Mutating a nanobody against a DUF6922 domain-containing protein

The target was a DUF6922 domain-containing protein from Flavobacteriaceae: MKKTVNILEKIPNYVFWDLDVTKLNIHKDSDVIISRILMFSDFSNYSDNILFLESLYTEETIKRVIIASTERISDEICSLTSKRYNTPIKSKFNKYVYL

The starting nanobody, numbered sequentially rather than by an antibody scheme, was: QVQLVESGGGVVQPGRSLRLSCAASGSTSGIAVIGWYRQAPGKQRELVASIIISEDGTNYADSVKGRFTISRDNSKNTMYLQMNSLKPEDTAVYYCYALELLSGSRSRLRPYFYWGQGTQVTVSS

Computed backbone of the complex, before any changes:
Amino acid sequence: MKKTVNILEKIPNYVFWDLDVTKLNIHKDSDVIISRILMFSDFSNYSDNILFLESLYTEETIKRVIIASTERISDEICSLTSKRYNTPIKSKFNKYVYL
Amino acid sequence: QVQLVESGGGVVQPGRSLRLSCAASGSTSGIAVIGWYRQAPGKQRELVASIIISEDGTNYADSVKGRFTISRDNSKNTMYLQMNSLKPEDTAVYYCYALELLSGSRSRLRPYFYWGQGTQVTVSS
Repeated sequence: MKKTVNILEKIPNYVFWDLDVTKLNIHKDSDVIISRILMFSDFSNYSDNILFLESLYTEETIKRVIIASTERISDEICSLTSKRYNTPIKSKFNKYVYL
Repeated sequence: QVQLVESGGGVVQPGRSLRLSCAASGSTSGIAVIGWYRQAPGKQRELVASIIISEDGTNYADSVKGRFTISRDNSKNTMYLQMNSLKPEDTAVYYCYALELLSGSRSRLRPYFYWGQGTQVTVSS
């Protein structure tokens, strides 16, 4: 019997540090998977990460998730994704700082 | 290395059906996702449907849900796209693809895509 590759187990452990990966479903848990991969993205890995997500999810799904996400996705990644999809994506960070 | 060969494209009238096939050969044990993209003239390539191998889960573009069905036959290393109720908007070059996550890096994802040559589907009266 051919061994099936669990794609979520190939994602670096730090992405889902607080979750049991064996309980994640790529179809049903798209919000979590998309948000977490983008949260741990930077300039050096964004191209690989977004191409991987686009192999699993439609552009519309990815846009919906990043726009609605409450995860701490960097302004850098929001900007890159906004340019890629030609869609405004608001910062996930409060621009006002209290001391 | 994985080689992908599409077949089944053609010219059909609106409302008719086509079935696309994608035969895979080579070293397929590392393939995690298989699926179909399409590209119409003047448009960006878009995902049509995909299968996540480990859970046999499917994903469909909204524009094709209920009309298209992706499936596979593991014994033949072949994937299919059944396209029913075809519309002129479905006219495009259809590409099968396979995704491998390259092993050996626990610090970042390393996706590698294999693409077929594409098969033309034309829906017109």

All structures and binding outcomes here were predicted by computer, not measured.

The first variant carried Asn59Tyr in CDR2, where the asparagine had hydrogen-bonded to the backbone of target Leu56. It ranked lower than the starting design and was dropped. The complex could not be modelled with confidence, so the new contacts were unknown, but a large aromatic ring may have been hard to fit so close to the target's backbone.

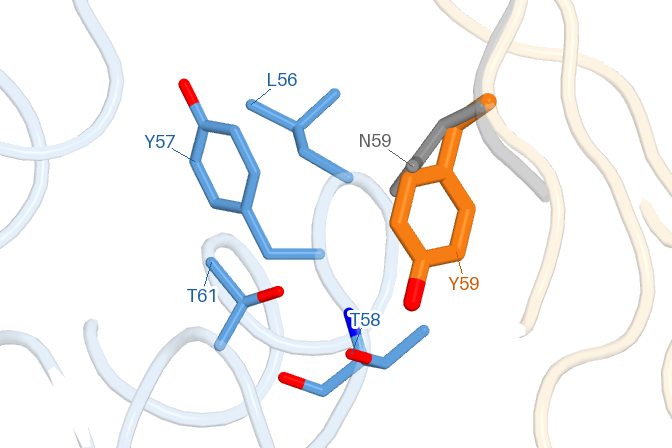
Asn59Tyr, laid onto the earlier design's pose, is shown with the old side chain in gray, the new one in orange and target Leu56, Tyr57, Thr58 and Thr61 in blue. These views use one predicted model apiece and draw its polar contacts as dashes; the discussion ignores those that don't recur across predictions.

Tyr97His altered a CDR3 residue that hydrogen-bonded to the backbone of target Ser55. The mutation was predicted to be harmless but no help, and was not kept. Histidine made no consistent contact with the target, which suggested that the tyrosine's bond had contributed little.

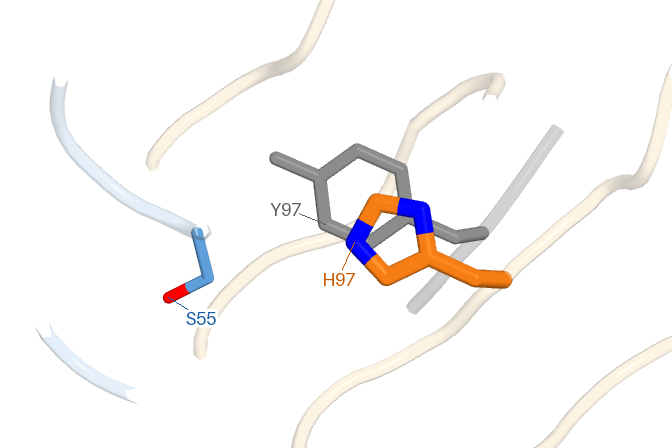
Tyr97His is shown beside target Ser55.

Arg108Thr replaced a CDR3 arginine that formed a salt bridge with target Asp48, hydrogen-bonded to the backbone of Ser44 and lay against Asn45. This variant underperformed the starting design in silico and was discarded. No reliable pose emerged, but the short, neutral threonine presumably lacked the reach and charge to engage this acidic patch.

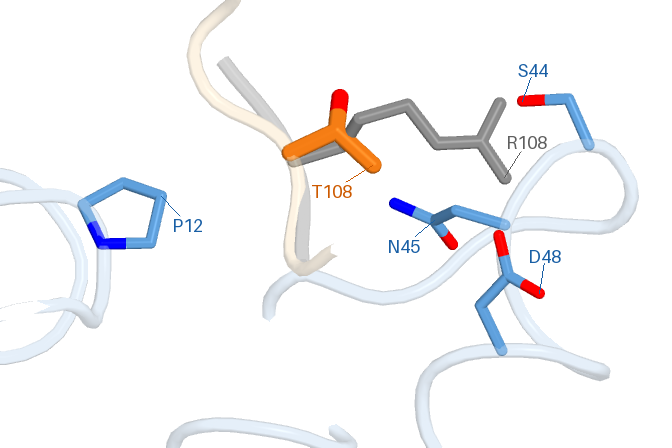
Arg108Thr is shown with target Pro12, Ser44, Asn45 and Asp48.

In CDR2, Glu55Phe changed a residue that rested on target Ile26, in a loop, and hydrogen-bonded to its backbone. The result was a poorer predicted binder, also set aside. Its placement was uncertain, though a plausible cost was the loss of a side chain able to hydrogen-bond with that loop.

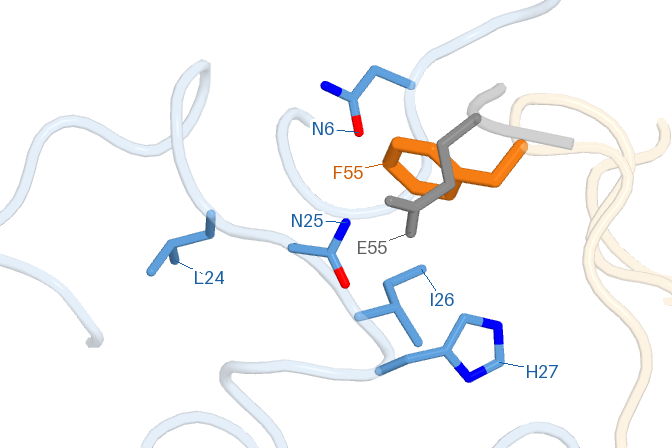
Glu55Phe is shown near target Asn6, Leu24, Asn25, Ile26 and His27.

Glu55Gln + Arg108Tyr revisited both the CDR2 contact with target Ile26 and the CDR3 contacts with target Ser44, Asn45 and Asp48. The pair ranked lower, leaving the starting design in place. There was no dependable structure to inspect. Each mutation removed a charge, and either or both could have been responsible.

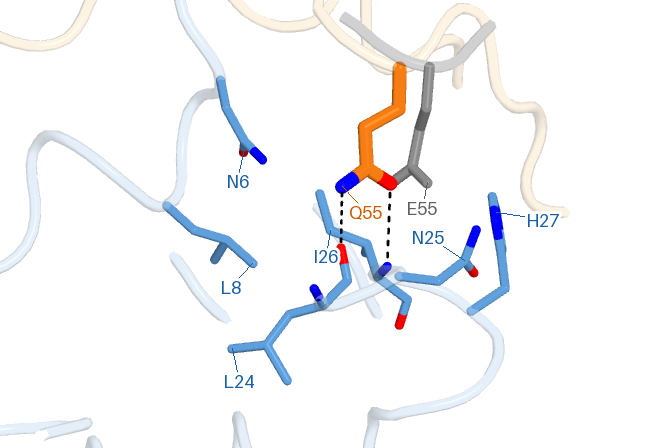
Glu55Gln is shown with target Asn6, Leu8, Leu24, Asn25, Ile26 and His27.

The next variant was Asn59Val + Leu101Ile. Asn59 had bonded to the backbone of target Leu56, while Leu101 in CDR3 had touched target Ile7, Lys10 and Phe52 and made a backbone hydrogen bond to Lys10. It outperformed the starting design in silico and became the best design so far. Val59 now packed against target Leu56. Ile101 kept its packing with target Lys10 and Phe52 but lost Ile7 and the hydrogen bond, and binder Leu109 lost contact with target Asn49. A compact hydrophobic residue at 59 may have suited the neighboring leucine where bulky tyrosine had not, but the two mutations were not separated, so neither could be credited alone.

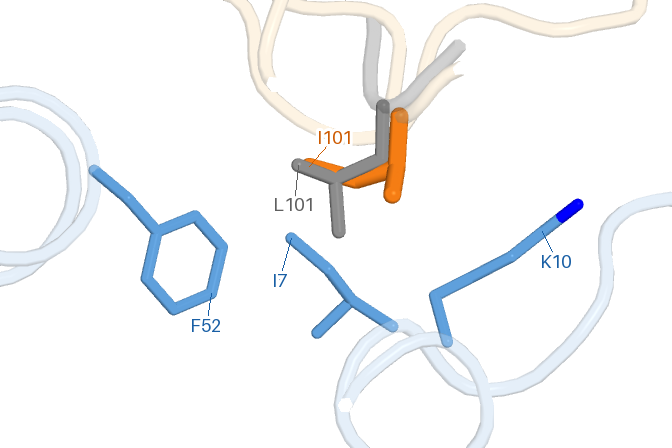
Leu101Ile is shown with target Ile7, Lys10 and Phe52.

On that background, Ile52Val shortened a CDR2 side chain that sat against target Ile26 and Leu56. It was predicted to be helpful and was carried forward. Valine only grazed target Ile26, Ser55 and Leu56, while across the interface binder Leu109 gained contact with target Ile37. The local contacts did not explain the gain, although a smaller residue might have let the nanobody settle more comfortably.

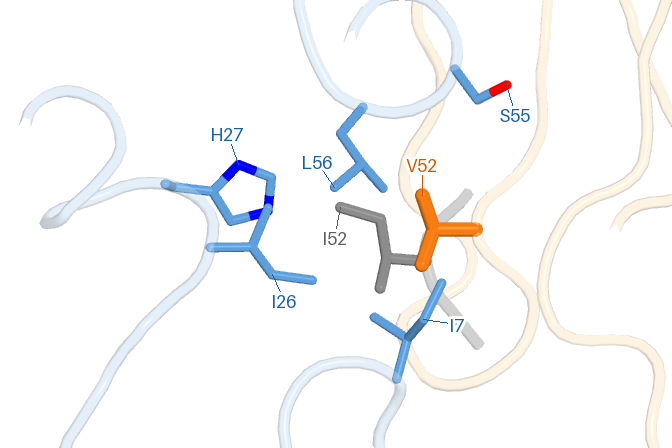
Ile52Val is shown with target Ile7, Ile26, His27, Ser55 and Leu56.

Ser54Lys lengthened a CDR2 residue that made only glancing contact with target Thr4 and Val5. The variant ranked below the best design so far and was not retained. Lysine lay against target Asn6 and binder Val33 reached target Leu56, but binder Leu109 lost target Ile37. Accommodating the long side chain may have shifted the nanobody at the expense of that hydrophobic contact.

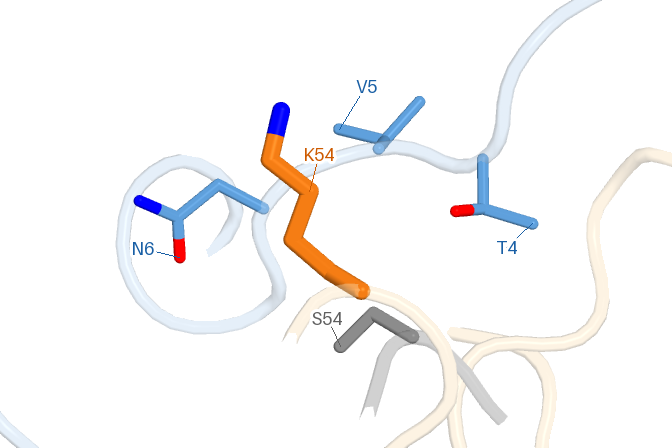
Ser54Lys is shown near target Thr4, Val5 and Asn6.

Val33Thr exchanged a methyl group for a hydroxyl in CDR1, where valine packed against target Ser55. This gave a far poorer predicted binder, with no trustworthy pose, and it was dropped. Because the two side chains have nearly the same shape, polarity was the likely problem: a hydroxyl is costly to bury without a hydrogen-bond partner.

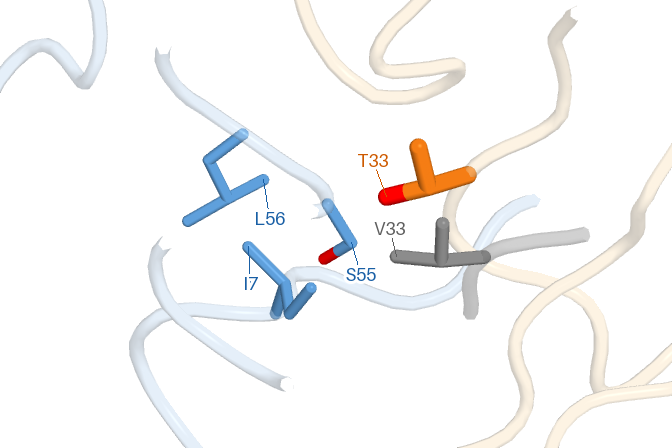
Val33Thr is shown with target Ile7, Ser55 and Leu56.

Leu109Ala trimmed a CDR3 residue that nestled among target Ile11, Pro12, Ile37 and Phe52 and hydrogen-bonded through its backbone to Tyr14. It ranked far lower and was discarded. The model could not settle on a complex, but alanine's lone methyl group would probably have left this hydrophobic pocket largely empty.

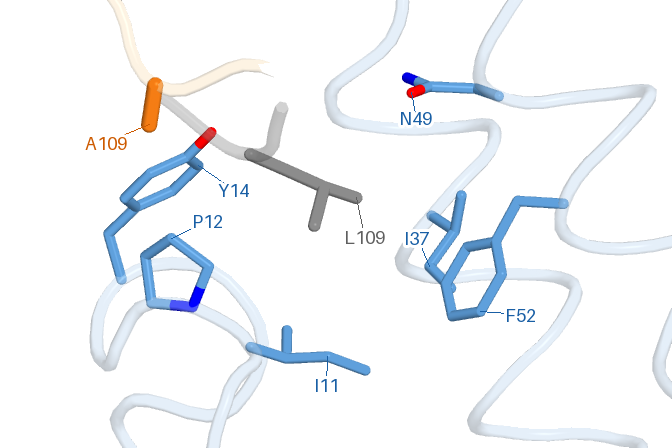
Leu109Ala, laid onto the earlier design's pose, is shown with target Ile11, Pro12, Tyr14, Ile37, Asn49 and Phe52.

Ala32Leu enlarged a CDR1 residue that touched Ile7 on a target helix. The variant was a better predicted binder and became the best design so far, joining the mutations at 52, 59 and 101. Leucine kept the contact with target Ile7 and extended to Lys10. It probably covered more nonpolar surface, since the long carbon stem of a lysine can serve as a hydrophobic partner.

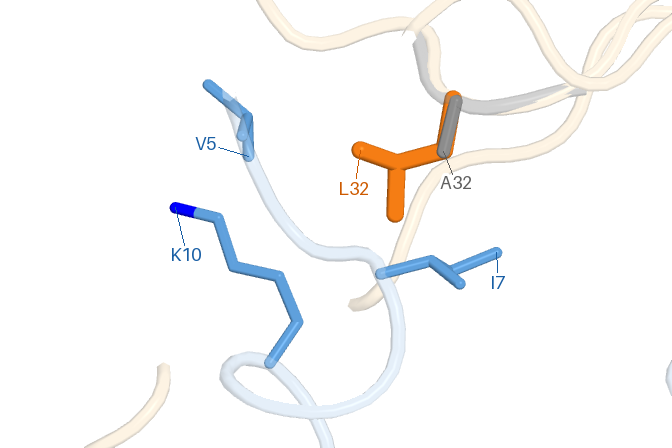
Ala32Leu is shown with target Val5, Ile7 and Lys10.

Tyr97Phe removed the hydroxyl from the CDR3 tyrosine, which at this stage hydrogen-bonded to target Ser55. The ranking was essentially unchanged, and tyrosine stayed. Phenylalanine rested on target Ser55, and the binder's framework Tyr37 gained a bond to the backbone of target Leu51, while binder Val33, Val59 and Phe113 lost contact with target Ser55, Tyr57 and Asp48, respectively. As with histidine, the tyrosine's hydrogen bond appeared dispensable.

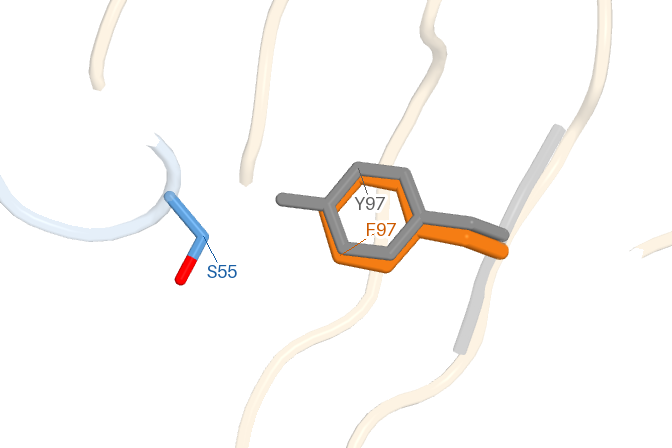
Tyr97Phe is shown beside target Ser55.

Ser50Asp introduced a negative charge in CDR2, where serine lay against target Ser55 and hydrogen-bonded to its backbone. It was predicted to be very harmful and was rejected. No confident structure resulted. Serine can donate a hydrogen bond to a backbone carbonyl, whereas aspartate normally cannot, and its charge may have been buried without compensation.

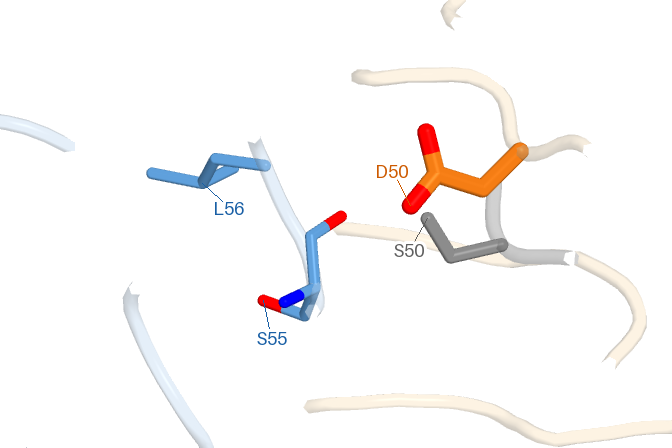
Ser50Asp is shown with target Ser55 and Leu56.

Pro111Arg replaced a CDR3 proline that sat on Asp48 and Phe52 of a target helix. Against the best design so far it underperformed badly in silico, and proline was retained. The pose was unresolved. Despite the nearby aspartate, a long charged side chain may have fitted poorly against the target's phenylalanine, and losing proline may also have loosened the loop.

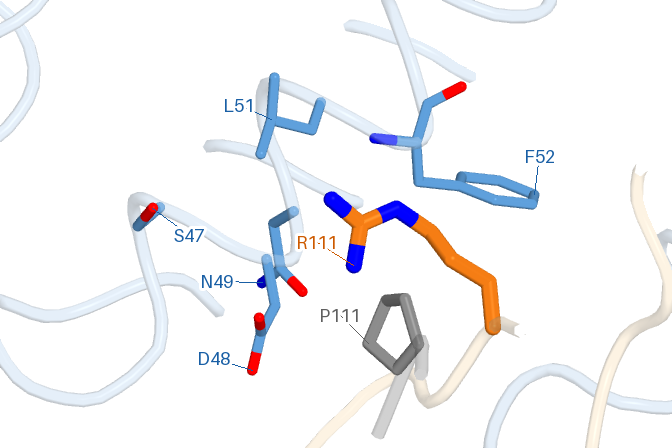
Pro111Arg is shown with target Ser47, Asp48, Asn49, Leu51 and Phe52.

Val33Lys returned to the CDR1 valine that rested on target Ser55. This variant ranked far lower and was set aside, with no credible model of its contacts. Together with the threonine result, it suggested that the position needed a nonpolar side chain, and lysine brought extra length as well as charge.

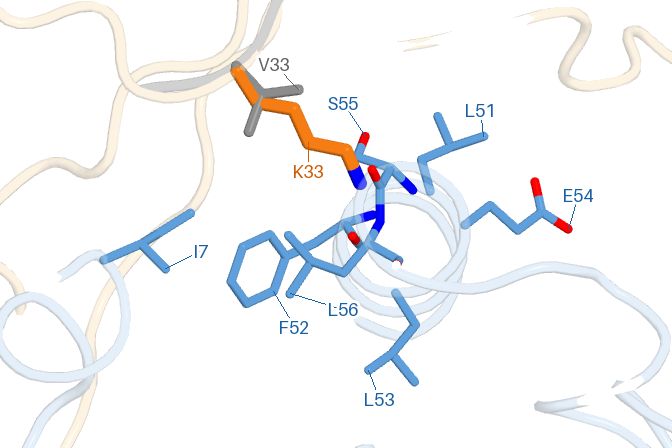
Val33Lys, laid onto the earlier design's pose, is shown with target Ile7 and the stretch from Leu51 to Leu56.

Leu99Ile + Pro111Phe changed two CDR3 residues that both touched target Phe52, with the proline also touching Asp48. The combination was a poorer predicted binder and was not kept. Ile99 stayed on target Phe52, and Phe111 contacted target Ile37, Asn49 and Phe52. Binder Val52 and Ile101 gained hydrophobic contacts, but binder Tyr37 and Glu55 lost their hydrogen bonds to target Glu54 and His27, and Val59 left target Thr58. The larger ring may have displaced the nanobody, although the mutation at 99 could also have contributed.

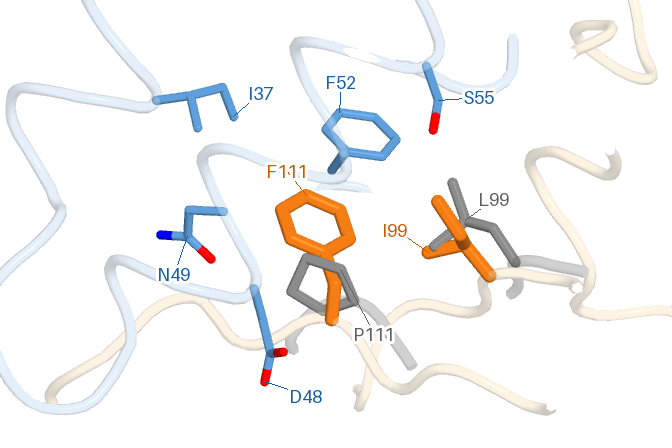
Leu99Ile + Pro111Phe is shown with target Ile37, Asp48, Asn49, Phe52 and Ser55.

Leu32Lys altered the CDR1 leucine that lay across target Ile7 and Lys10. It ranked far below the best design so far, so leucine remained. The new lysine still touched target Ile7 but put its positive charge close to that of Lys10, making repulsion a likely cause. Other contacts rearranged too, with binder Val33 leaving target Ser55 and binder Tyr37 leaving target Leu51.

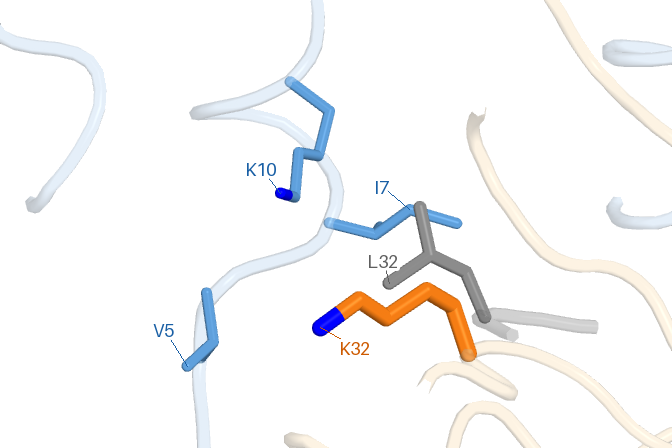
Leu32Lys is shown with target Val5, Ile7 and Lys10.

Leu109Ile moved the branch point of the CDR3 side chain that sat among target Ile11, Pro12, Ile37 and Phe52, with its backbone bonded to Tyr14. The mutation was predicted to be harmful, though less so than alanine, and was dropped. Isoleucine held on to target Ile11, Ile37 and Phe52 but lost Pro12, and the backbone bond to Tyr14 passed to binder Ser107. The pocket apparently responded to shape as well as to hydrophobic bulk.

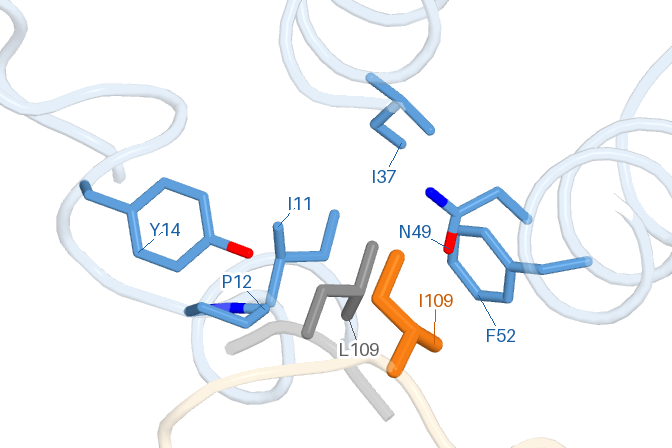
Leu109Ile is shown with target Ile11, Pro12, Tyr14, Ile37, Asn49 and Phe52.

Phe113Arg replaced a CDR3 ring that covered target Asp48, Leu51 and Phe52. This variant underperformed in silico and was not adopted. Arginine touched only target Leu51 and formed no salt bridge with Asp48. Binder Leu47 gained contact with target Tyr57 and Thr58, but binder Val33 and Tyr37 lost packing. A flexible, charged side chain was probably a poor substitute for an aromatic ring on this helix face.

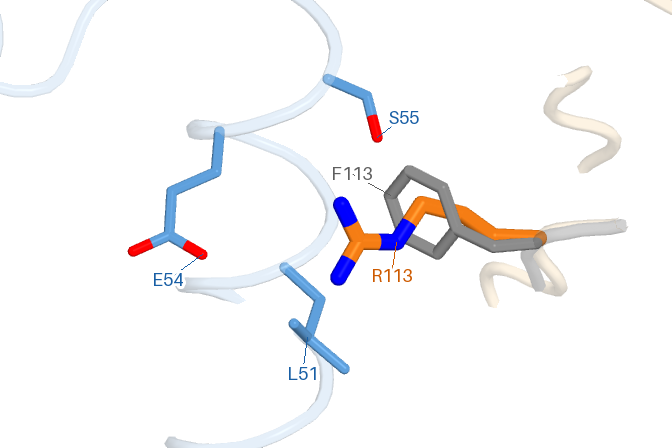
Phe113Arg, with the old binder laid onto the new pose, is shown near target Leu51, Glu54 and Ser55.

The best design overall carried Ala32Leu + Ile52Val + Asn59Val + Leu101Ile. It ranked far higher than the starting nanobody, and its interface was predicted with moderate confidence.

Its sequence was: QVQLVESGGGVVQPGRSLRLSCAASGSTSGILVIGWYRQAPGKQRELVASIVISEDGTVYADSVKGRFTISRDNSKNTMYLQMNSLKPEDTAVYYCYALEILSGSRSRLRPYFYWGQGTQVTVSS

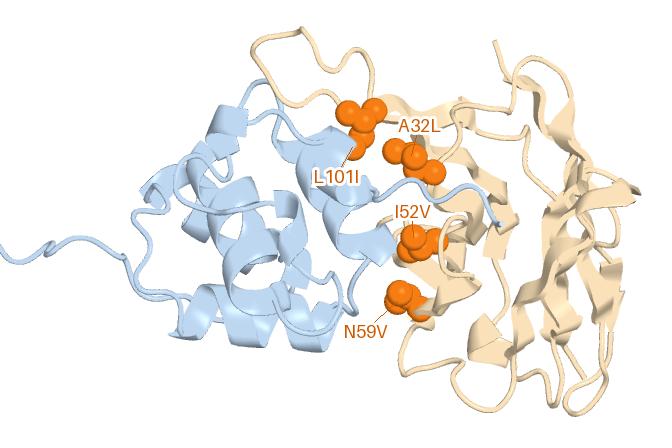
The final complex is shown with the target in pale blue, the binder in pale orange and the side chains that differ from the start as orange spheres.

The predictions favored a binder built around hydrophobic contact with target Phe52 and its neighbors. CDR3 supplied this through leucine at 109, in the pocket formed with target Ile11, Pro12 and Ile37, along with proline at 111, phenylalanine at 113 and aliphatic residues at 99 and 101. In CDR1, they favored leucine at 32 against target Ile7 and Lys10, and nonpolar valine at 33 against target Ser55. In CDR2, they favored small residues: serine at 50 and 54, valine at 52 and, with credit shared with Ile101, valine at 59.

Among the polar contacts, the predictions supported keeping binder Arg108, which in the final model paired with target Asp42 and bonded to Ser44, and binder Glu55, which bonded to target His27. Position 97 tolerated each aromatic residue tried. The changes they disfavored were shrinking or reshaping Leu109, adding polarity at 33, placing bulky residues at 54 or 59, and introducing charge at 32, 50, 111 or 113, including a positive charge beside target Lys10.